# A nanobody against a MarR family regulator

The starting design was a 126-residue nanobody (VHH), set mainly through CDR2 and CDR3 against a MarR family winged helix-turn-helix transcriptional regulator from Bacillales. All structures and outcomes here were computed, and none was measured.

Target: MNEEPFFQQFITFTASVYQLKHALTNDLRPNDLTPIQYSILEYVSINQPVILSEISDCLQISLPNTSRELKKLTKKNLIMKFTDEKNRRKQFISLSDEGKG

Starting nanobody: QVQLVESGGGLVQAGGSLRLSCAVSGRTFSIKDYGWFRQAPGKEREFVATIFWNLDDALYADSVKGRFTISRDTAKNMVFLQMNSLKIEDTALYYCAVGGLFDPRKVRLPEGYDYWGQGTQVTVSS

Residues are numbered sequentially along each chain, not by an antibody scheme. The binder's F52, L55, F102 and P104 covered a largely nonpolar patch formed by the target's loop residue P49 and strand residues M80, F82 and F92. Around it, binder D57, D62, K65 and R105 formed salt bridges with target K90, K86, D84 and D97, respectively.

Each mutant was compared with the parent sequence, meaning the best design up to that point.

## CDR2 and its CDR3 neighbours

L59M probably impaired binding. The CDR2 leucine had rested against target D84, and the mutant could not be placed on the target with confidence. Methionine is more flexible than leucine, but the contacts did not explain the result.

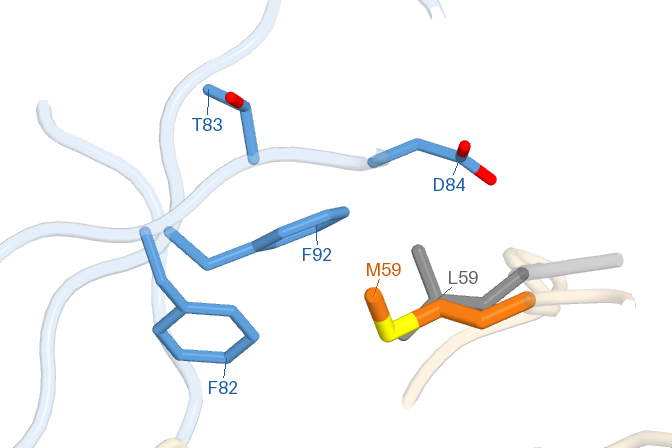
L59M near target F82, D84 and F92, with the old side chain gray, the new one orange and target residues blue. Dashes in these pictures mark polar contacts in a single prediction; the description keeps to bonds found in a majority of the models.

Introduced into the binder, F52E/N54Y/L55T/F102Y lowered the predicted affinity and left the binding mode uncertain. F52, L55 and F102 had covered the target's nonpolar patch, while N54 hydrogen-bonded to the backbone of target N47 and P49. Adding charge and hydroxyl groups over that patch may have been costly, though no single mutation could be blamed.

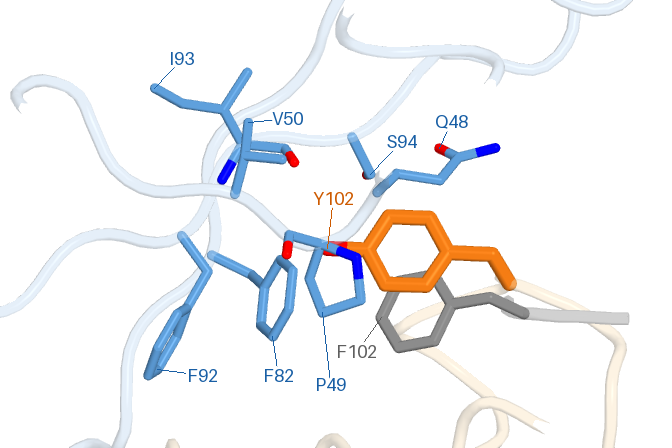
F102Y, with the mutant laid onto the earlier design's pose, near target Q48, P49, F82 and S94.

With F52N/L59M/F102W/R108L, modelled binding moved downward, and no reliable complex emerged. Both phenylalanines that met target P49 and F82 were replaced, one by a small polar group and one by a bulkier ring. Their effects could not be separated from those of L59M or of losing R108, which had only grazed target residues 83–85.

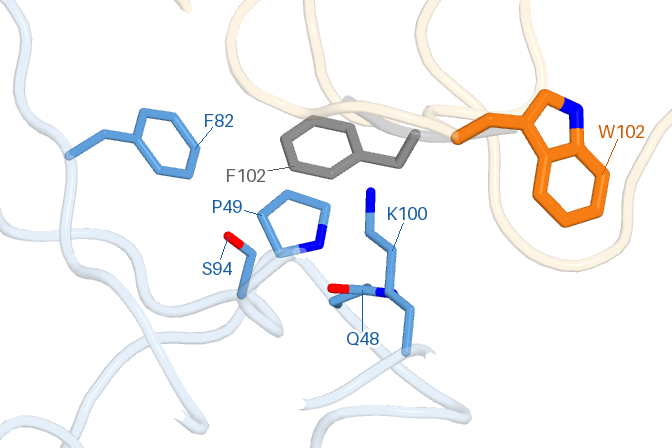
F102W, with the mutant laid onto the earlier design's pose, near target Q48, P49, F82 and S94.

The I31V/W53R/L55I/L109E mutant reduced predicted binding, and its placement was unresolved. Binder W53 had touched target N47 and hydrogen-bonded to the Q48 backbone, and L55 had leaned on target F92. I31 in CDR1 and L109 in CDR3 had no lasting contacts. The cause remained open.

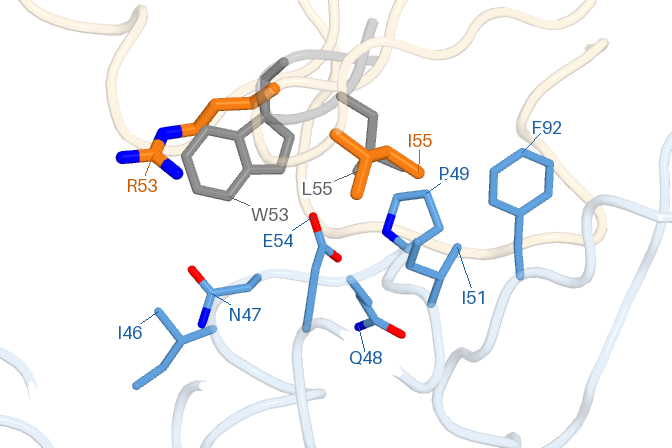
L55I and W53R near target N47, Q48, P49 and F92.

## CDR2 against the target's strands and loops

D57M, when placed in the parent sequence, shifted predicted binding unfavorably. The aspartate had lain against target K90 and F92 and paired with the lysine's charge. Methionine cannot make that salt bridge, and no dependable pose showed it offering anything in return.

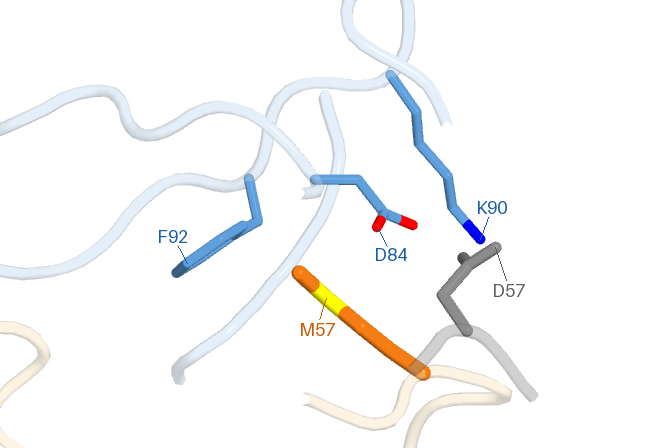
D57M near target D84, K90 and F92.

The D57Y mutant was predicted to bind more tightly and became the parent sequence. Tyrosine also gave up the salt bridge, but it packed against target D84, K90 and F92 and hydrogen-bonded to D84. A ring with a polar tip plausibly suited this boundary between aromatic and charged surface. Elsewhere, binder K32 and L55 gained contacts with target Q48 and V50, respectively, while W53 lost its contacts and N54 lost its bond to the target's P49 backbone.

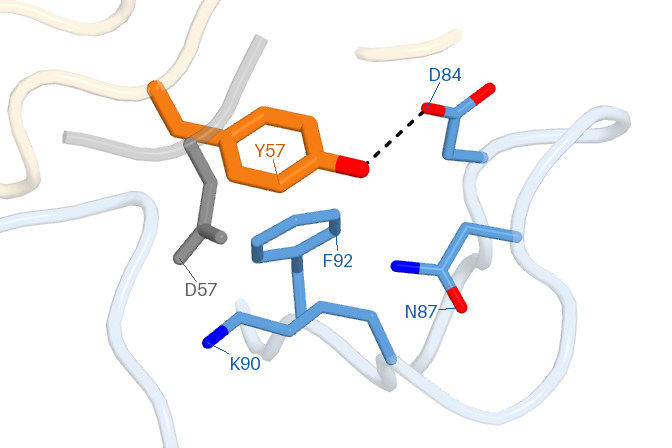
D57Y near target D84, N87, K90 and F92.

F52T probably impaired binding severely, and it yielded no trustworthy complex. The CDR2 phenylalanine had spanned target P49, F82 and F92. A short, partly polar threonine presumably could not fill that space.

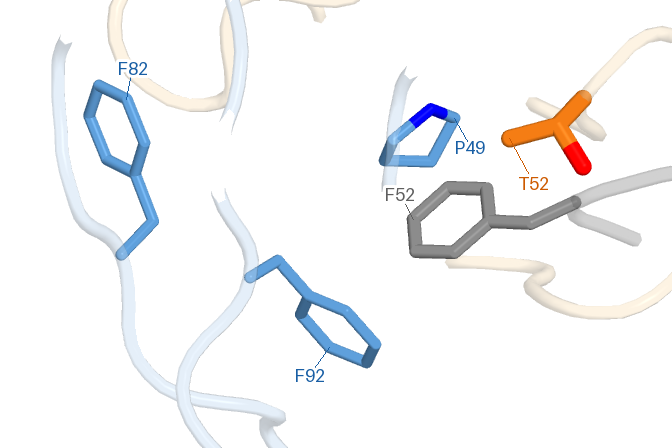
F52T near target P49, F82 and F92.

Introduced together, L55V/L59M/G100E/V107I improved the predicted affinity, and all four were carried forward. L55 had by then touched target P49, V50, I51 and F92, and the smaller valine kept V50 and F92. M59 stayed on target D84. In CDR3, position 100 made no stable contact before or after, while the longer I107 newly reached target F82. Binder N54 also gained a hydrogen bond to target E54, and R108 a salt bridge to target D84.

Extra nonpolar cover on F82 may have helped, but no mutation was isolated. L59M had been unfavorable alone, so either its effect depended on context or the others outweighed it.

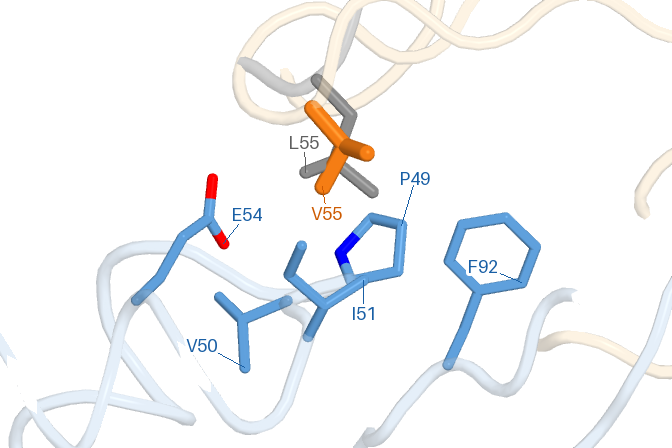
L55V near target P49, V50, I51 and F92.

## CDR3 and the adjoining CDR2 surface

With F102Y, modelled binding moved sharply downward, and the pose became uncertain. The phenylalanine had nestled among target Q48, P49, F82 and S94, with its backbone hydrogen-bonded to target K100. Tyrosine adds only a hydroxyl, which suggested that the site lacked either room or a partner for it.

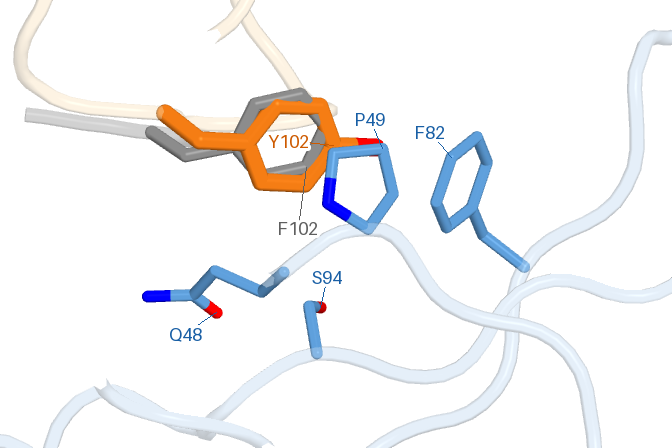
F102Y near target Q48, P49, F82 and S94.

E111T did essentially nothing to predicted binding, and the parent sequence was kept. Neither side chain at this CDR3 position held a contact with the target, so the charge there seemed to matter little. Binder K32 picked up a contact with target I46, without evident benefit.

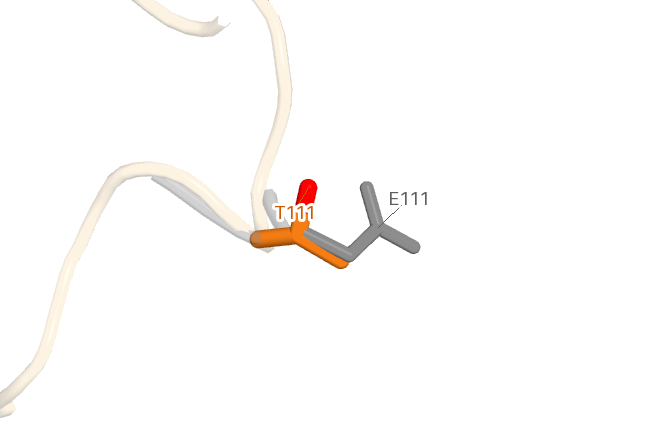
E111T, with no target residue close enough to be drawn.

V55G/Y57T/F102L/P104G, when placed in the parent sequence, shifted predicted binding very unfavorably and left no credible pose. All four side chains shrank. V55 had touched target V50 and F92, Y57 had hydrogen-bonded to target D84 and N87, and F102 and P104 had shared target F82, with the proline also on M80. Lost packing and two flexible glycines could both have contributed.

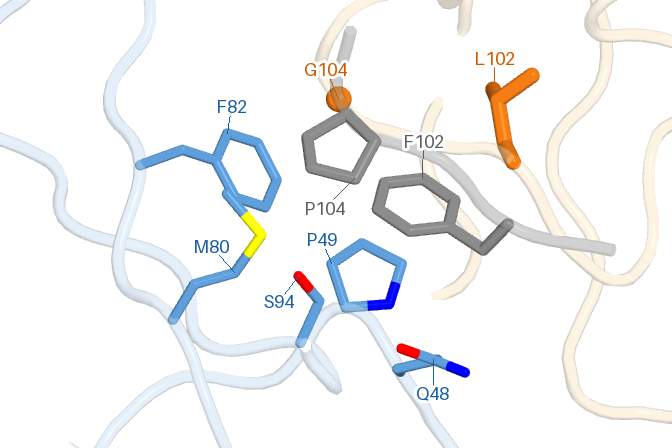
F102L and P104G, with the mutant laid onto the earlier design's pose, near target P49, M80, F82 and S94.

## CDR2 around the aromatic patch

The W53R mutant was expected to bind more tightly and became the parent sequence. Neither the tryptophan, by this stage, nor the arginine had a persistent target contact, so any benefit was probably indirect. Binder N54 exchanged its bond to target E54 for one to the N47 backbone, and V55 gained target I51. W53R had earlier been part of an unfavorable mutant, but with other mutations and a different parent.

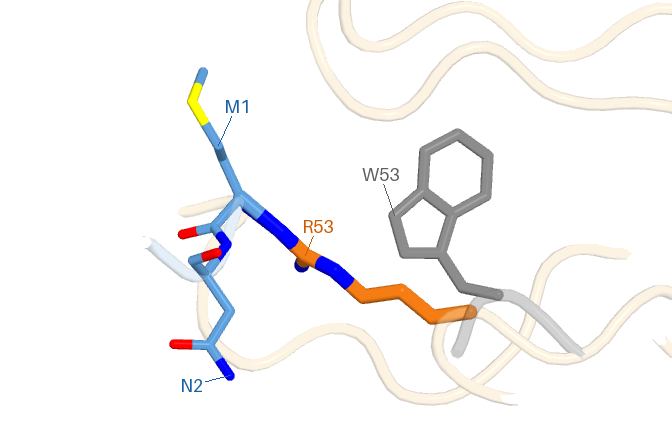
W53R near target M1 and N2.

Y57R probably weakened binding greatly, with no convincing placement on the target. Tyrosine had combined packing on target K90 and F92 with hydrogen bonds to D84 and N87. Arginine could in principle pair with D84, but it lacks the aromatic ring and may have been repelled by K90.

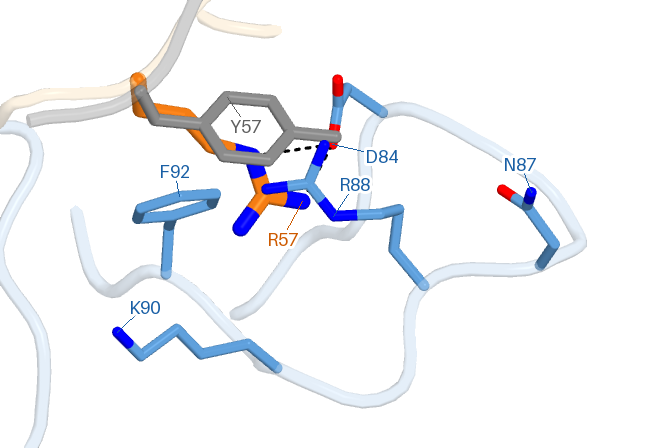
Y57R near target D84, N87, K90 and F92.

Introduced into the binder, F52V badly compromised the predicted affinity and gave no settled pose. Valine is nonpolar but probably too short to bridge target P49, F82 and F92 as phenylalanine had. Taken with F52T, this suggested that hydrophobicity alone was not enough.

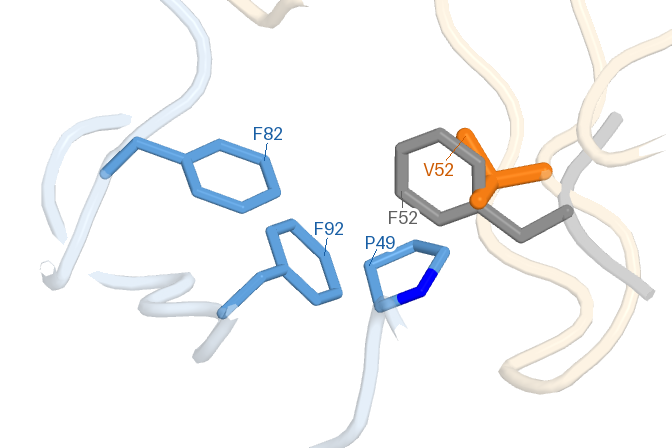
F52V near target P49, F82 and F92.

After F52Y, modelled binding moved steeply downward. The ring still met target P49 and F92, but both it and binder I107 lost target F82. The added hydroxyl may have disrupted a closely fitted nonpolar cluster.

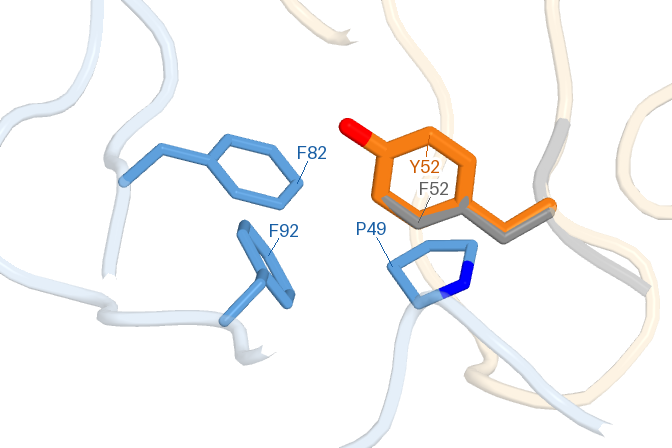
F52Y near target P49, F82 and F92.

The reversion Y57D greatly reduced predicted binding. Aspartate restored the salt bridge to target K90 and still touched F92, but lost the hydrogen bonds to D84 and N87. Binder F52 came away from target F82 and F92, which M59 now touched, and V55 lost target I51. The tyrosine therefore seemed to help hold neighbouring CDR2 residues in place.

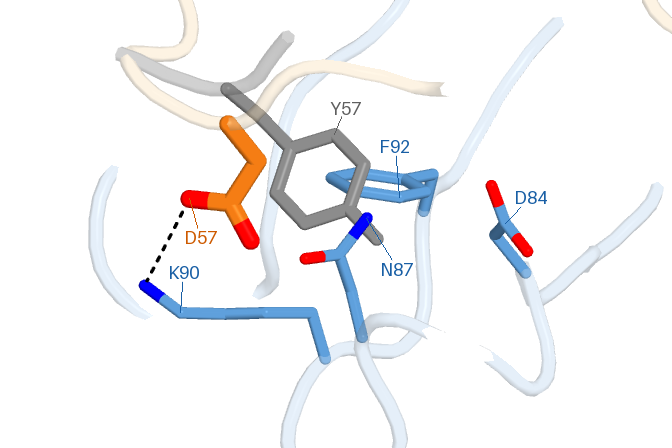
Y57D near target D84, N87, K90 and F92.

## CDR3 beside the target's P49 loop

F102V, when placed in the parent sequence, shifted predicted binding strongly for the worse. Valine retained only target P49, giving up Q48, F82, S94 and the backbone bond to K100, and binder V55 lost target I51. The smaller side chain apparently left the site underfilled.

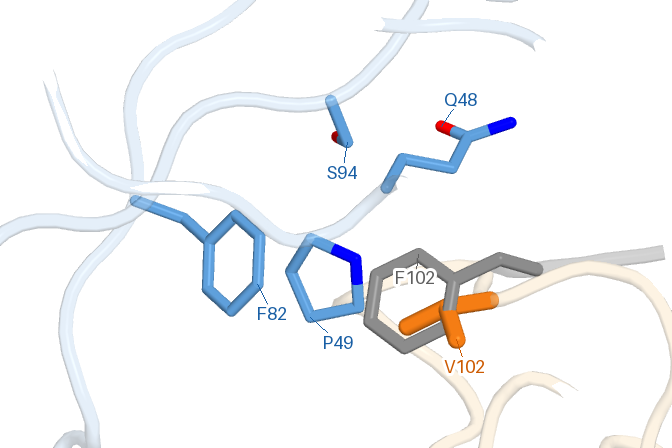
F102V near target Q48, P49, F82 and S94.

## The whole interface

The best design carried W53R/L55V/D57Y/L59M/G100E/V107I. Its predicted binding was far better than that of the starting design, although its modelled interface was only moderately confident.

Final nanobody: QVQLVESGGGLVQAGGSLRLSCAVSGRTFSIKDYGWFRQAPGKEREFVATIFRNVDYAMYADSVKGRFTISRDTAKNMVFLQMNSLKIEDTALYYCAVGELFDPRKIRLPEGYDYWGQGTQVTVSS

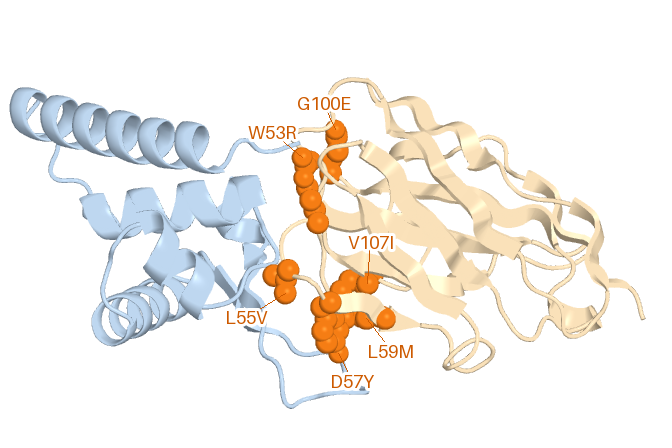
The final complex, with the target pale blue, the binder pale orange and side chains that differ from the start as orange spheres.

The predictions favored phenylalanine at binder positions 52 and 102, covering target P49 and F82 and reaching F92 and S94, respectively. At position 57 they favored tyrosine, with its ring on target K90 and F92 and hydrogen bonds to D84 and N87.

Binder V55, P104 and I107 extended the nonpolar cover, and D62, R105 and R108 paired with target K86, D97 and D84, although none was tested alone. Away from direct contact, arginine was preferred to tryptophan at 53, and position 111 tolerated threonine.

The changes to avoid, by these predictions, were shrinking either phenylalanine, adding a hydroxyl to either ring, and putting methionine, arginine or aspartate in place of the tyrosine at 57.